The surface covered by this nanobody was made of short strands, the loops around them and one side of a neighbouring helix, with exposed hydrophobic side chains lying among polar and charged ones. It belonged to the target, a response regulator transcription factor from Bacteroidota. All structures and binding effects here were computed, so experiments might tell a different story.

The target sequence was: MKILLLEGDPRTATIIKNSLAEHAYDVTHLTEGTLDETVATSKNFDLVILDIVLPHISGLELCKRIRKEKIKLKILILSALSGVEDRVKGLNCGADDYLGKPFHFSELLARIRALTRKFDEDEEAEQSSSVISLADLTLDVQFKTVTRAGKVIPLTLKEFKLLSTLLYNKNRVLSREHIAKEVWGHCLENQTNLIDVYINYLRTKIDRGFSKQLIYTMIGAGYVIKD

The starting nanobody was: EVKLVESGGGLVQPGGSLRLSCAASGRISSFSSTGWYRQTPGKQRDLVAGIISKGGTVYGDSVKGRFTISRDNTKNTVYLQMNSLKPEDTAVYYCAAYEGTEGDSEIKGYWGQGTQVTVSS

Computed backbone of the complex, before any changes:
């Protein structure tokens, strides 16, 4: 497991690097380079942990470039800019998760483990049918692509897992417990609020701006996707 | 503030019918979803039937084919028609509505006070 760390504060970077090394992670802290050089370097890593605001490059532009060039790299944003708008911007640029400063190291470690766990990703891809649709929404499990009304909708891995879980159970109300088990597995830490956050992320991407809402809340019972 | 008031509960013999009404103080067509729930003593509240803003319906497995949810927007009322009632249907029935689409918590939800339905054996 190779991790690229892009953090402008050397004291914070040393703490993160040393703490992750105690957990057998191989961490490289990068402090210099152009955007192009950094994109090229990132291809050698499994995960990048980055601040959006860096002294030498734009973290946001790096995130966009990694996804535009289709580099298969997990991206965790670690930033003091933790407002809802900044979080949405980070995730819309293609990041897989976002963690606001200040944070507890155990929270960082838990998010890294969730992002790098390949077993659930591979099983889900192998077991799923190739295409699922509901109204003008189409999800292709093989290529992990989603379209709504003919428009390609970029999703993070968790958003994709959540949407596919809803679509496999279309027209059925799923409890938060069911969703947590299917999307996050057995080990959830303070996860009830996380499901609601990711439902909101999905609504922002596939319902907002379209004439037909597909994701519905049944208060006290959970969520359903229905046309 | 929206208020939901249930009515139509009562005592009925097995095989009988009841119609529950949920009257809303606001425009019921503006809610993302409205539903009927039931709770027996010592158990969690279960979804019985729901209706979404575009008119689509969902049902719990135990009531599908026997219960029908409907909505009258001119009267701001949601109905639950209950047919072929069984003793197992005995519960307090609650109406609830969800106003938003943003995926926020149940803060945007409204619950009624409940109405008792009893199916005597």
């Amino acid at each position: 497991m190779k991790i690229l760390l892009l953090e402008g504060d050397p004291r914070t970077a040393t703490i993160i690097k040393n703490s992750l090394a105690e957990h057998a992670y191989d961490v490289t802290h990068l402090t210099e380079g152009t955007l192009d050089e950094t994109v090229a370097t990132s291809k050698n890593f499994d995960l990048v942990i980055l601040d959006i605001v860096l002294p030498h490059i734009s973290g946001l532009e790096l995130c966009k470039r990694i996804r535009k060039e289709k580099i298969k790299l997990k991206i965790l944003i670690l930033s003091a800019l933790s407002g809802v708008e900044d979080r949405v911007k980070g995730l819309n640029c293609g990041a897989d998760d976002y963690l606001g400063k200040p944070f507890h190291f155990s929270e960082l470690l838990a998010r890294i483990r969730a992002l790098t766990r390949k077993f659930d990703e591979d099983e889900e891809a192998e077991q799923s049918s190739s295409v699922i649709s509901l109204a003008d929404l189409t999800l292709d499990v093989q290529f992990k692509t989603v379209t709504r009304a003919g428009k390609v909708i970029p999703l993070t891995l968790k958003e994709f897992k959540l949407l596919s879980t809803l679509l496999y159970n279309k027209n059925r109300v799923l409890s938060r417990e069911h969703i947590a088990k299917e999307v996050w597995g057995h080990c959830l830490e303070n996860q009830t609020n996380l499901i609601d956050v990711y439902i909101n992320y999905l609504r922002t991407k596939i319902d907002r701006g379209f004439s037909k809402q597909l994701i519905y809340t049944m208060i006290g019972a959970g969520y359903v996707i229905k046309d | 503030e929206v208020k939901l008031v249930e009515s139509g509960g009562g005592l009925v013999q097995p095989g009988g019918s009841l119609r529950l009404s949920c009257a809303a103080s606001g425009r019921i067509s503006s809610f993302s979803s409205t539903g009927w729930y039931r709770q027996t003593p010592g158990k969690q509240r279960d979804l019985v039937a729901g209706i979404i803003s575009k008119g689509g319906t969902v049902y719990g497995d135990s009531v599908k084919g026997r219960f029908t949810i409907s909505r009258d927007n001119t009267k701001n009322t949601v109905y639950l028609q209950m047919n072929s009632l069984k003793p197992e249907d005995t519960a307090v029935y609650y109406c609830a509505a969800y106003e938003g689409t943003e995926g926020d918590s149940e803060i945007k939800g409204y619950w009624g006070q409940g109405t008792q339905v009893t199916v005597s054996s």

Residues are numbered sequentially along each chain, without an antibody numbering scheme. At the start, binder S32 and S33 in CDR1 hydrogen-bonded to target Q213 and the T217 backbone, respectively. CDR2 lay against target V173, Y216 and K226, while CDR3 reached R203, T217 and I219. The framework took part too, with binder Y37 and W111 resting on target I219. Each variant was made from the best design so far, the working design, and compared with it.

## Positions 56 and 57

Swapping G56->E and T57->Q together in CDR2 left predicted affinity far lower. Binder G56 had grazed target K226, and the backbone of T57 had hydrogen-bonded to the same lysine. The variant could not be placed reliably, so its contacts were unknown. A glutamate near a lysine might look attractive, but replacing glycine also adds bulk and restricts the backbone. Neither swap was kept.

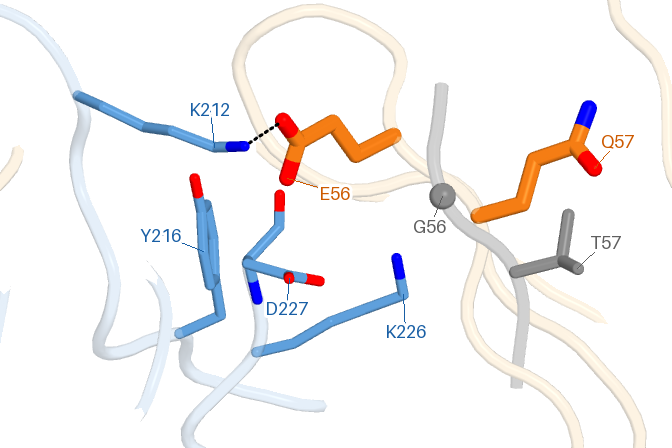
G56->E and T57->Q near target K212, Y216, K226 and D227, with old side chains gray, new ones orange and target residues blue. Throughout, dashed lines are the polar contacts of just the one model drawn; only those that persist from model to model count as bonds in the text.

## Positions 56 and 98

Predicted affinity was lower with G56->T in CDR2 and Y98->V in CDR3. Binder Y98 had rested on target T217, and G56 had been at the edge of target K226. With no dependable model of the new complex, the two effects could not be separated.

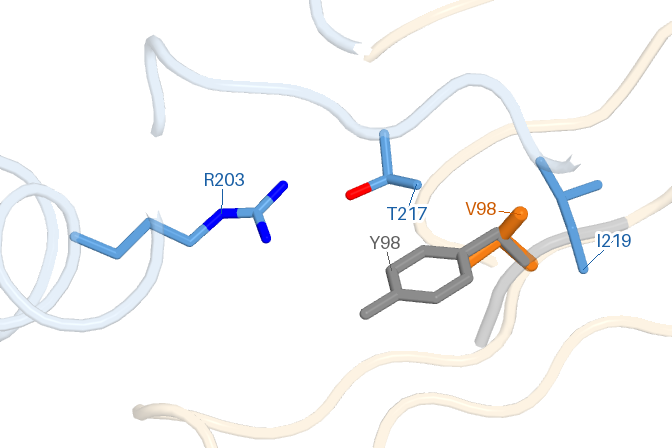
Y98->V, laid onto the earlier pose, beside target R203, T217 and I219.

## Positions 35 and 52

The pair G35->L in CDR1 and I52->E in CDR2 lowered predicted affinity sharply. Binder G35 had brushed target M218, while I52 had leaned on Y216 and K226. No trustworthy pose emerged. Crowding at 35 or a charge in the hydrophobic contact at 52 could have been responsible.

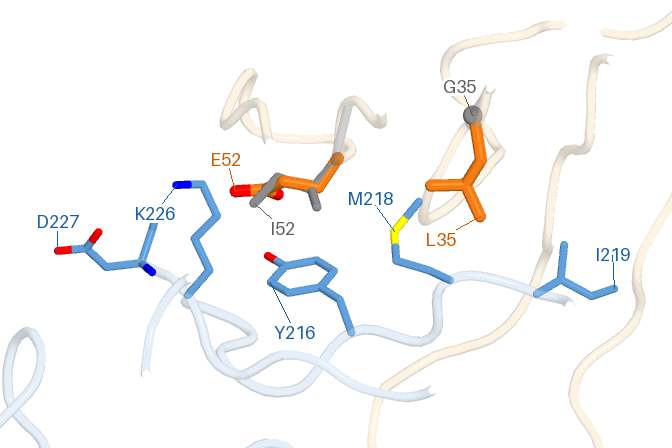
I52->E and G35->L, laid onto the earlier pose, among target Y216, M218, I219 and K226.

## Position 58

V58->L in CDR2 gave higher predicted affinity. Valine had contacted target V173 and K226; leucine kept K226 and exchanged V173 for M218 and V224. Its extra reach probably suited these hydrophobic strand residues. This variant became the working design.

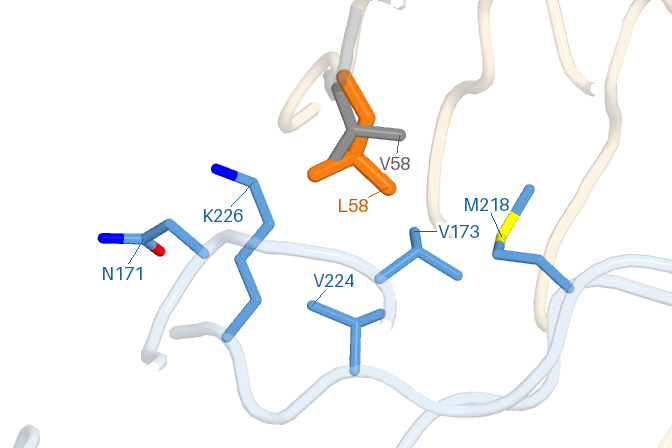
V58->L with target V173, M218, V224 and K226.

## Positions 54 and 104

With K54->S in CDR2 and D104->G in CDR3, predicted affinity rose. Binder K54 had skimmed target Y216, and serine made similarly faint contact with K212, Y216 and D227. Binder position 104 only brushed target N200, before and after. These contacts did not explain the gain, and both swaps were carried forward without either earning separate credit.

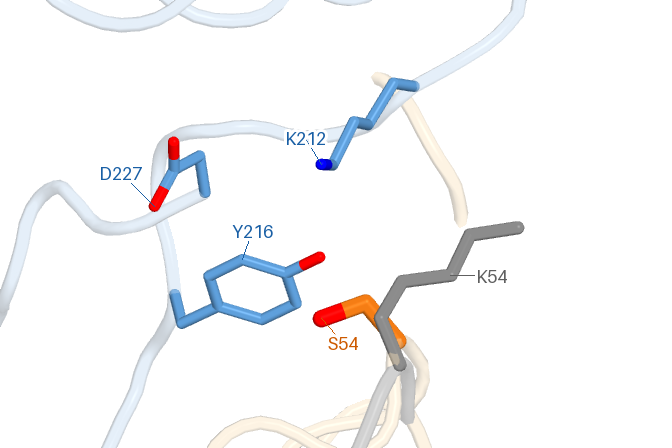
K54->S near target K212, Y216 and D227.

## Leucine at 52

The CDR2 swap I52->L raised predicted affinity. Both side chains lay against target Y216 and K226, and the backbone hydrogen bond from binder T57 to K226 was actually lost. Leucine branches farther from the backbone, so it may have fitted the tyrosine ring and the lysine's hydrocarbon stem more comfortably. It joined the working design.

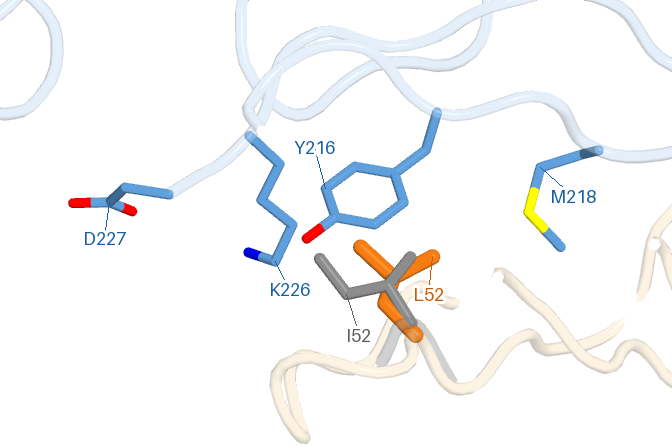
I52->L beside target Y216, M218, K226 and D227.

## Position 102

E102->G in CDR3 left predicted affinity about the same. The glutamate had no consistent partner, and glycine came only into glancing contact with target R203 and R208. Apparently the side chain contributed little, and the working design kept E102.

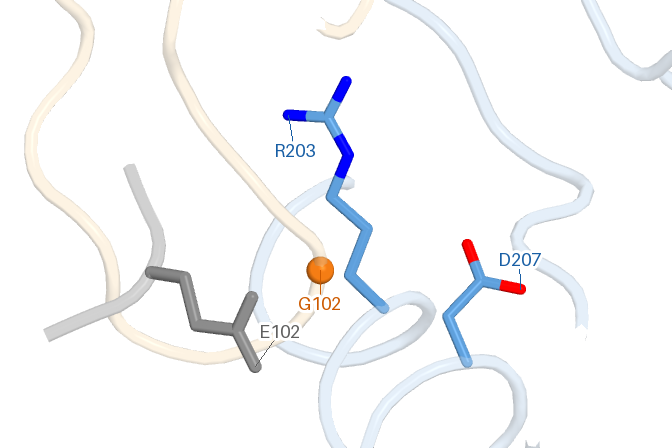
E102->G near target R203 and D207, with the old binder laid onto the new pose.

## Positions 33 and 98

Combining S33->I in CDR1 with Y98->L in CDR3 made predicted affinity much lower. Binder S33 had hydrogen-bonded to the target T217 backbone and touched M218, while Y98 by now lay on both T217 and I219. The variant's placement was uncertain. Isoleucine lacks serine's hydroxyl and needs more room, a plausible cause, although the swap was not tested alone.

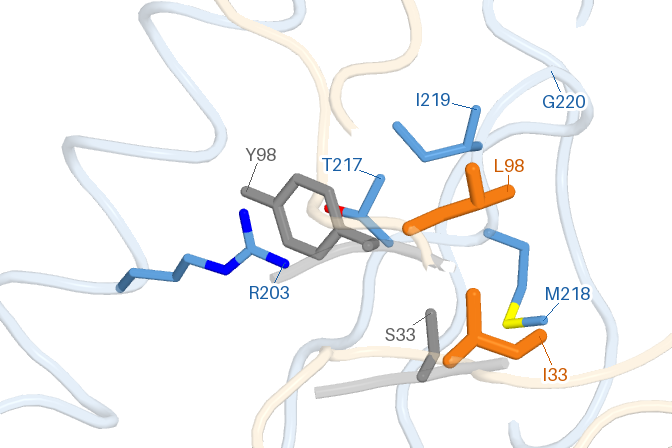
S33->I and Y98->L, laid onto the earlier pose, with target R203, T217, M218 and I219.

## Position 97

Predicted affinity fell steeply with A97->P, near the start of CDR3. Alanine had only grazed target I219, and the variant had no reliable pose. Proline removes a backbone hydrogen-bond donor and limits rotation, so it may have distorted the base of the loop.

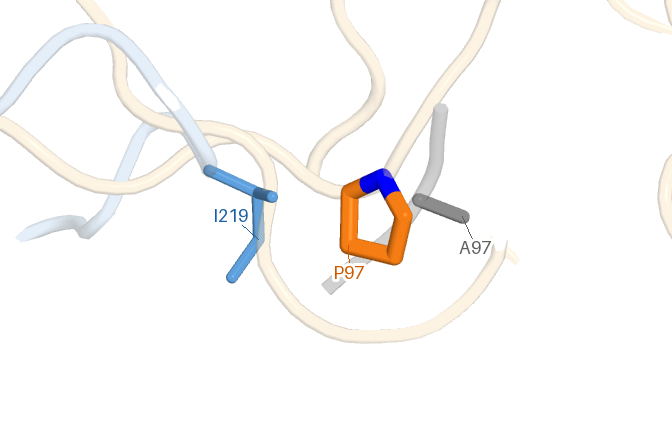
A97->P, laid onto the earlier pose, beside target I219.

## Position 53

For S53->Y in CDR2, predicted affinity was far lower. Serine had lightly touched target Q213 and Y216. Despite its size, tyrosine merely skimmed Y216, and binder L58 lost its contact with target V224. The ring may have shifted CDR2 without finding a seat of its own.

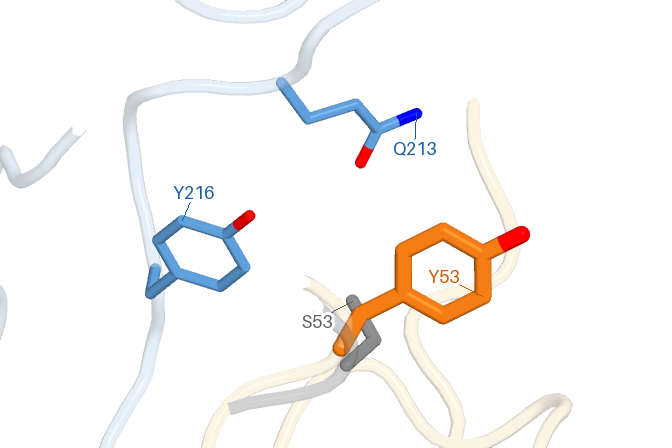
S53->Y near target Q213 and Y216.

## Asparagine at 56

G56->N in CDR2 lowered predicted affinity. Where glycine had just reached target K226, asparagine settled against it and hydrogen-bonded to the D227 backbone. The added contacts therefore did not account for the result. Perhaps the loop favored a backbone shape that glycine adopts more easily.

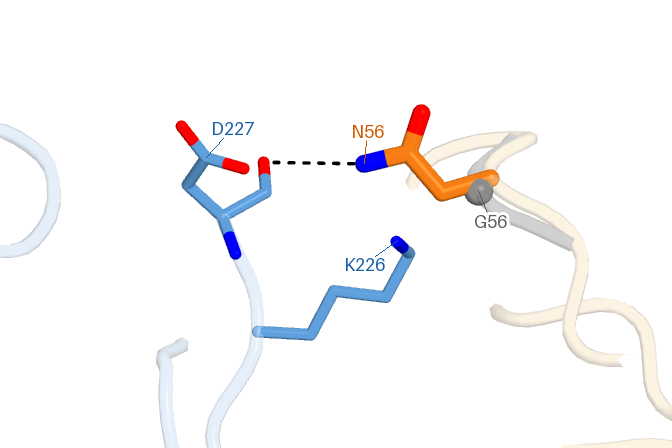
G56->N beside target K226 and D227.

## Aspartate at 52

A large drop in predicted affinity followed L52->D in CDR2. Leucine had covered target Y216 and K226, whereas the aspartate variant could not be positioned with confidence. Even beside a lysine, this site seemed to need hydrophobic surface more than negative charge, consistent with the earlier variant containing I52->E.

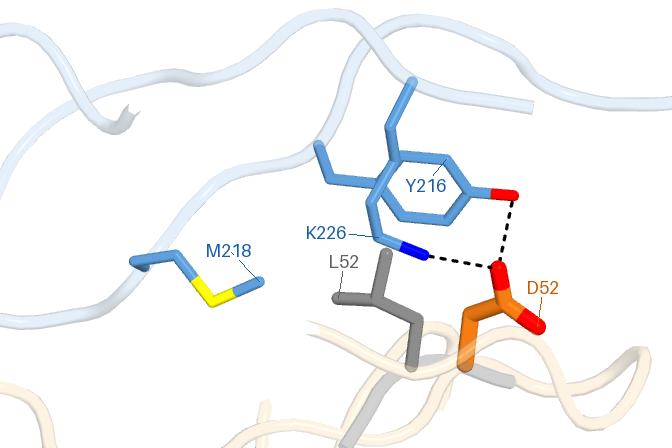
L52->D with target Y216, M218 and K226.

## Positions 98 and 102

Together, the CDR3 swaps Y98->A and E102->G produced higher predicted affinity. Alanine kept the tyrosine's contact with target I219 but gave up T217, and G102 brushed target N200 and R203 where glutamate had lacked a steady partner. Elsewhere, binder A96 came to rest on I219, while binder L47 left target M218.

Because E102->G alone had made little difference to the same working design, Y98->A was the likelier cause, though the two might have cooperated. A smaller side chain may have let CDR3 settle around I219. Both swaps were kept.

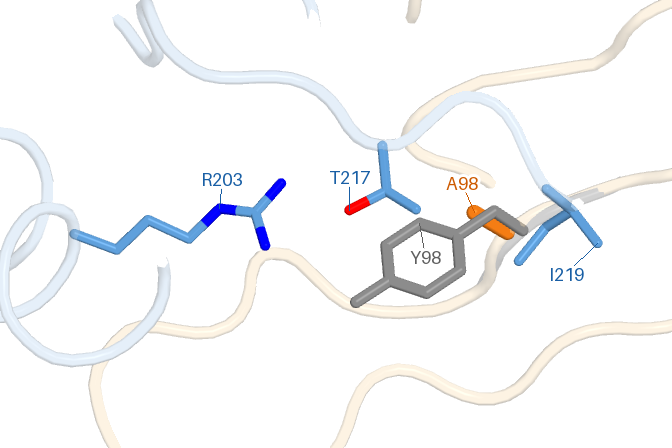
Y98->A beside target R203, T217 and I219.

## Tryptophan at 56

Predicted affinity was much lower after G56->W in CDR2. In place of glycine's slight contact with target K226, tryptophan pressed against N171 and K226, but binder L58 lost its hold on M218 and K226. The large ring apparently made its contacts at the expense of a more useful neighbour.

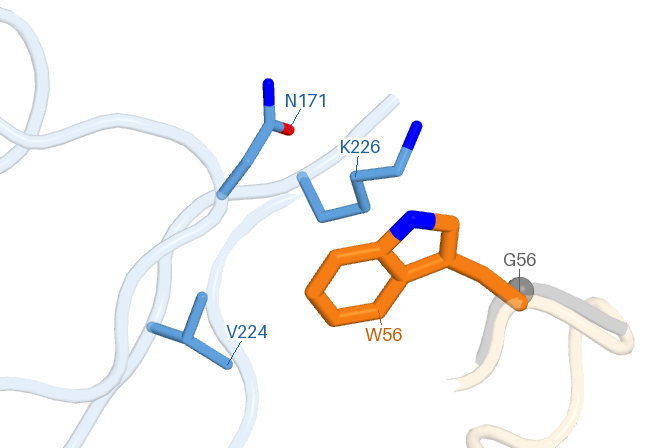
G56->W among target N171, V224 and K226.

## Position 32

The CDR1 variant S32->L had lower predicted affinity. By this stage serine only brushed target Q213 and Y216. Leucine made fuller contact with Y216 and binder L47 regained target M218, but the backbone hydrogen bond from binder T101 to target R203 disappeared. Added bulk in CDR1 may have unsettled CDR3.

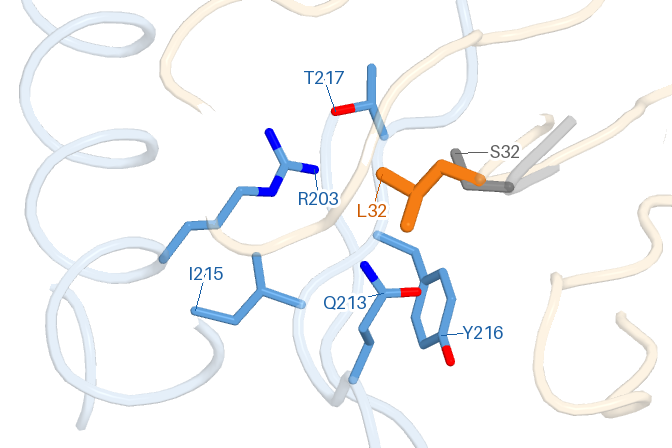
S32->L with target R203, Q213, Y216 and T217.

## Position 57

With T57->E in CDR2, predicted affinity was essentially unchanged. Threonine and glutamate each made only marginal contact with target K226, and the new charge formed no salt bridge. The swap was not kept.

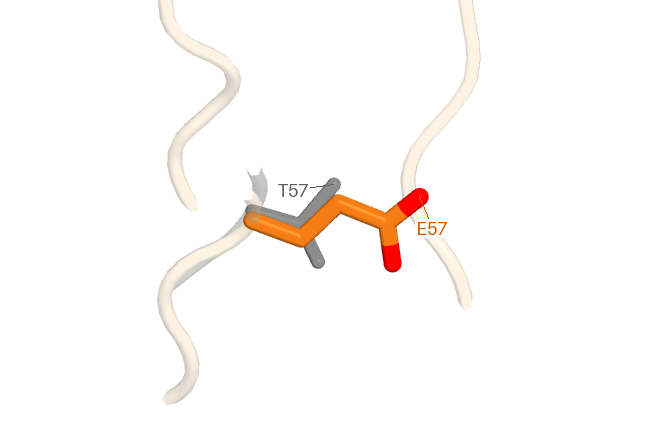
T57->E, with no target residue close enough to be drawn.

## The resulting design

The best design overall carried I52->L, K54->S, V58->L, Y98->A, E102->G and D104->G. Its predicted affinity was far higher than that of the start, and its interface was modelled with confidence.

Its sequence was: EVKLVESGGGLVQPGGSLRLSCAASGRISSFSSTGWYRQTPGKQRDLVAGILSSGGTLYGDSVKGRFTISRDNTKNTVYLQMNSLKPEDTAVYYCAAAEGTGGGSEIKGYWGQGTQVTVSS

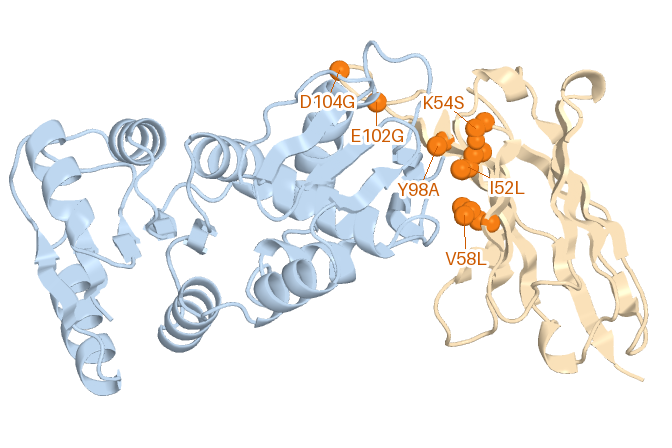
The whole final complex, with the target pale blue, the binder pale orange and side chains that differ from the start as orange spheres.

The predictions favored a binder that met this target's hydrophobic side chains with nonpolar residues of the appropriate size. Leucine at 52 covered target Y216 and K226, and leucine at 58 reached M218, V224 and K226. Small alanines at 96 and 98 joined framework W111 around target I219.

Hydrogen bonds involving backbone completed the modelled interface. Binder S33 and Y37, both hydroxyl-bearing, bonded to the backbone of target T217 and I219, respectively. In CDR3, the backbone of T101 bonded to target R203, and that of G103 and G104 to target N200. Several of these positions were never varied alone, so their roles were inferred from the structure.

The predictions also favored keeping glycine at binder position 56 and small residues at 32 and 53, and avoiding an acidic side chain at 52 or proline at 97. Extra contact from a larger side chain did not ensure higher predicted affinity, especially when contacts elsewhere were lost.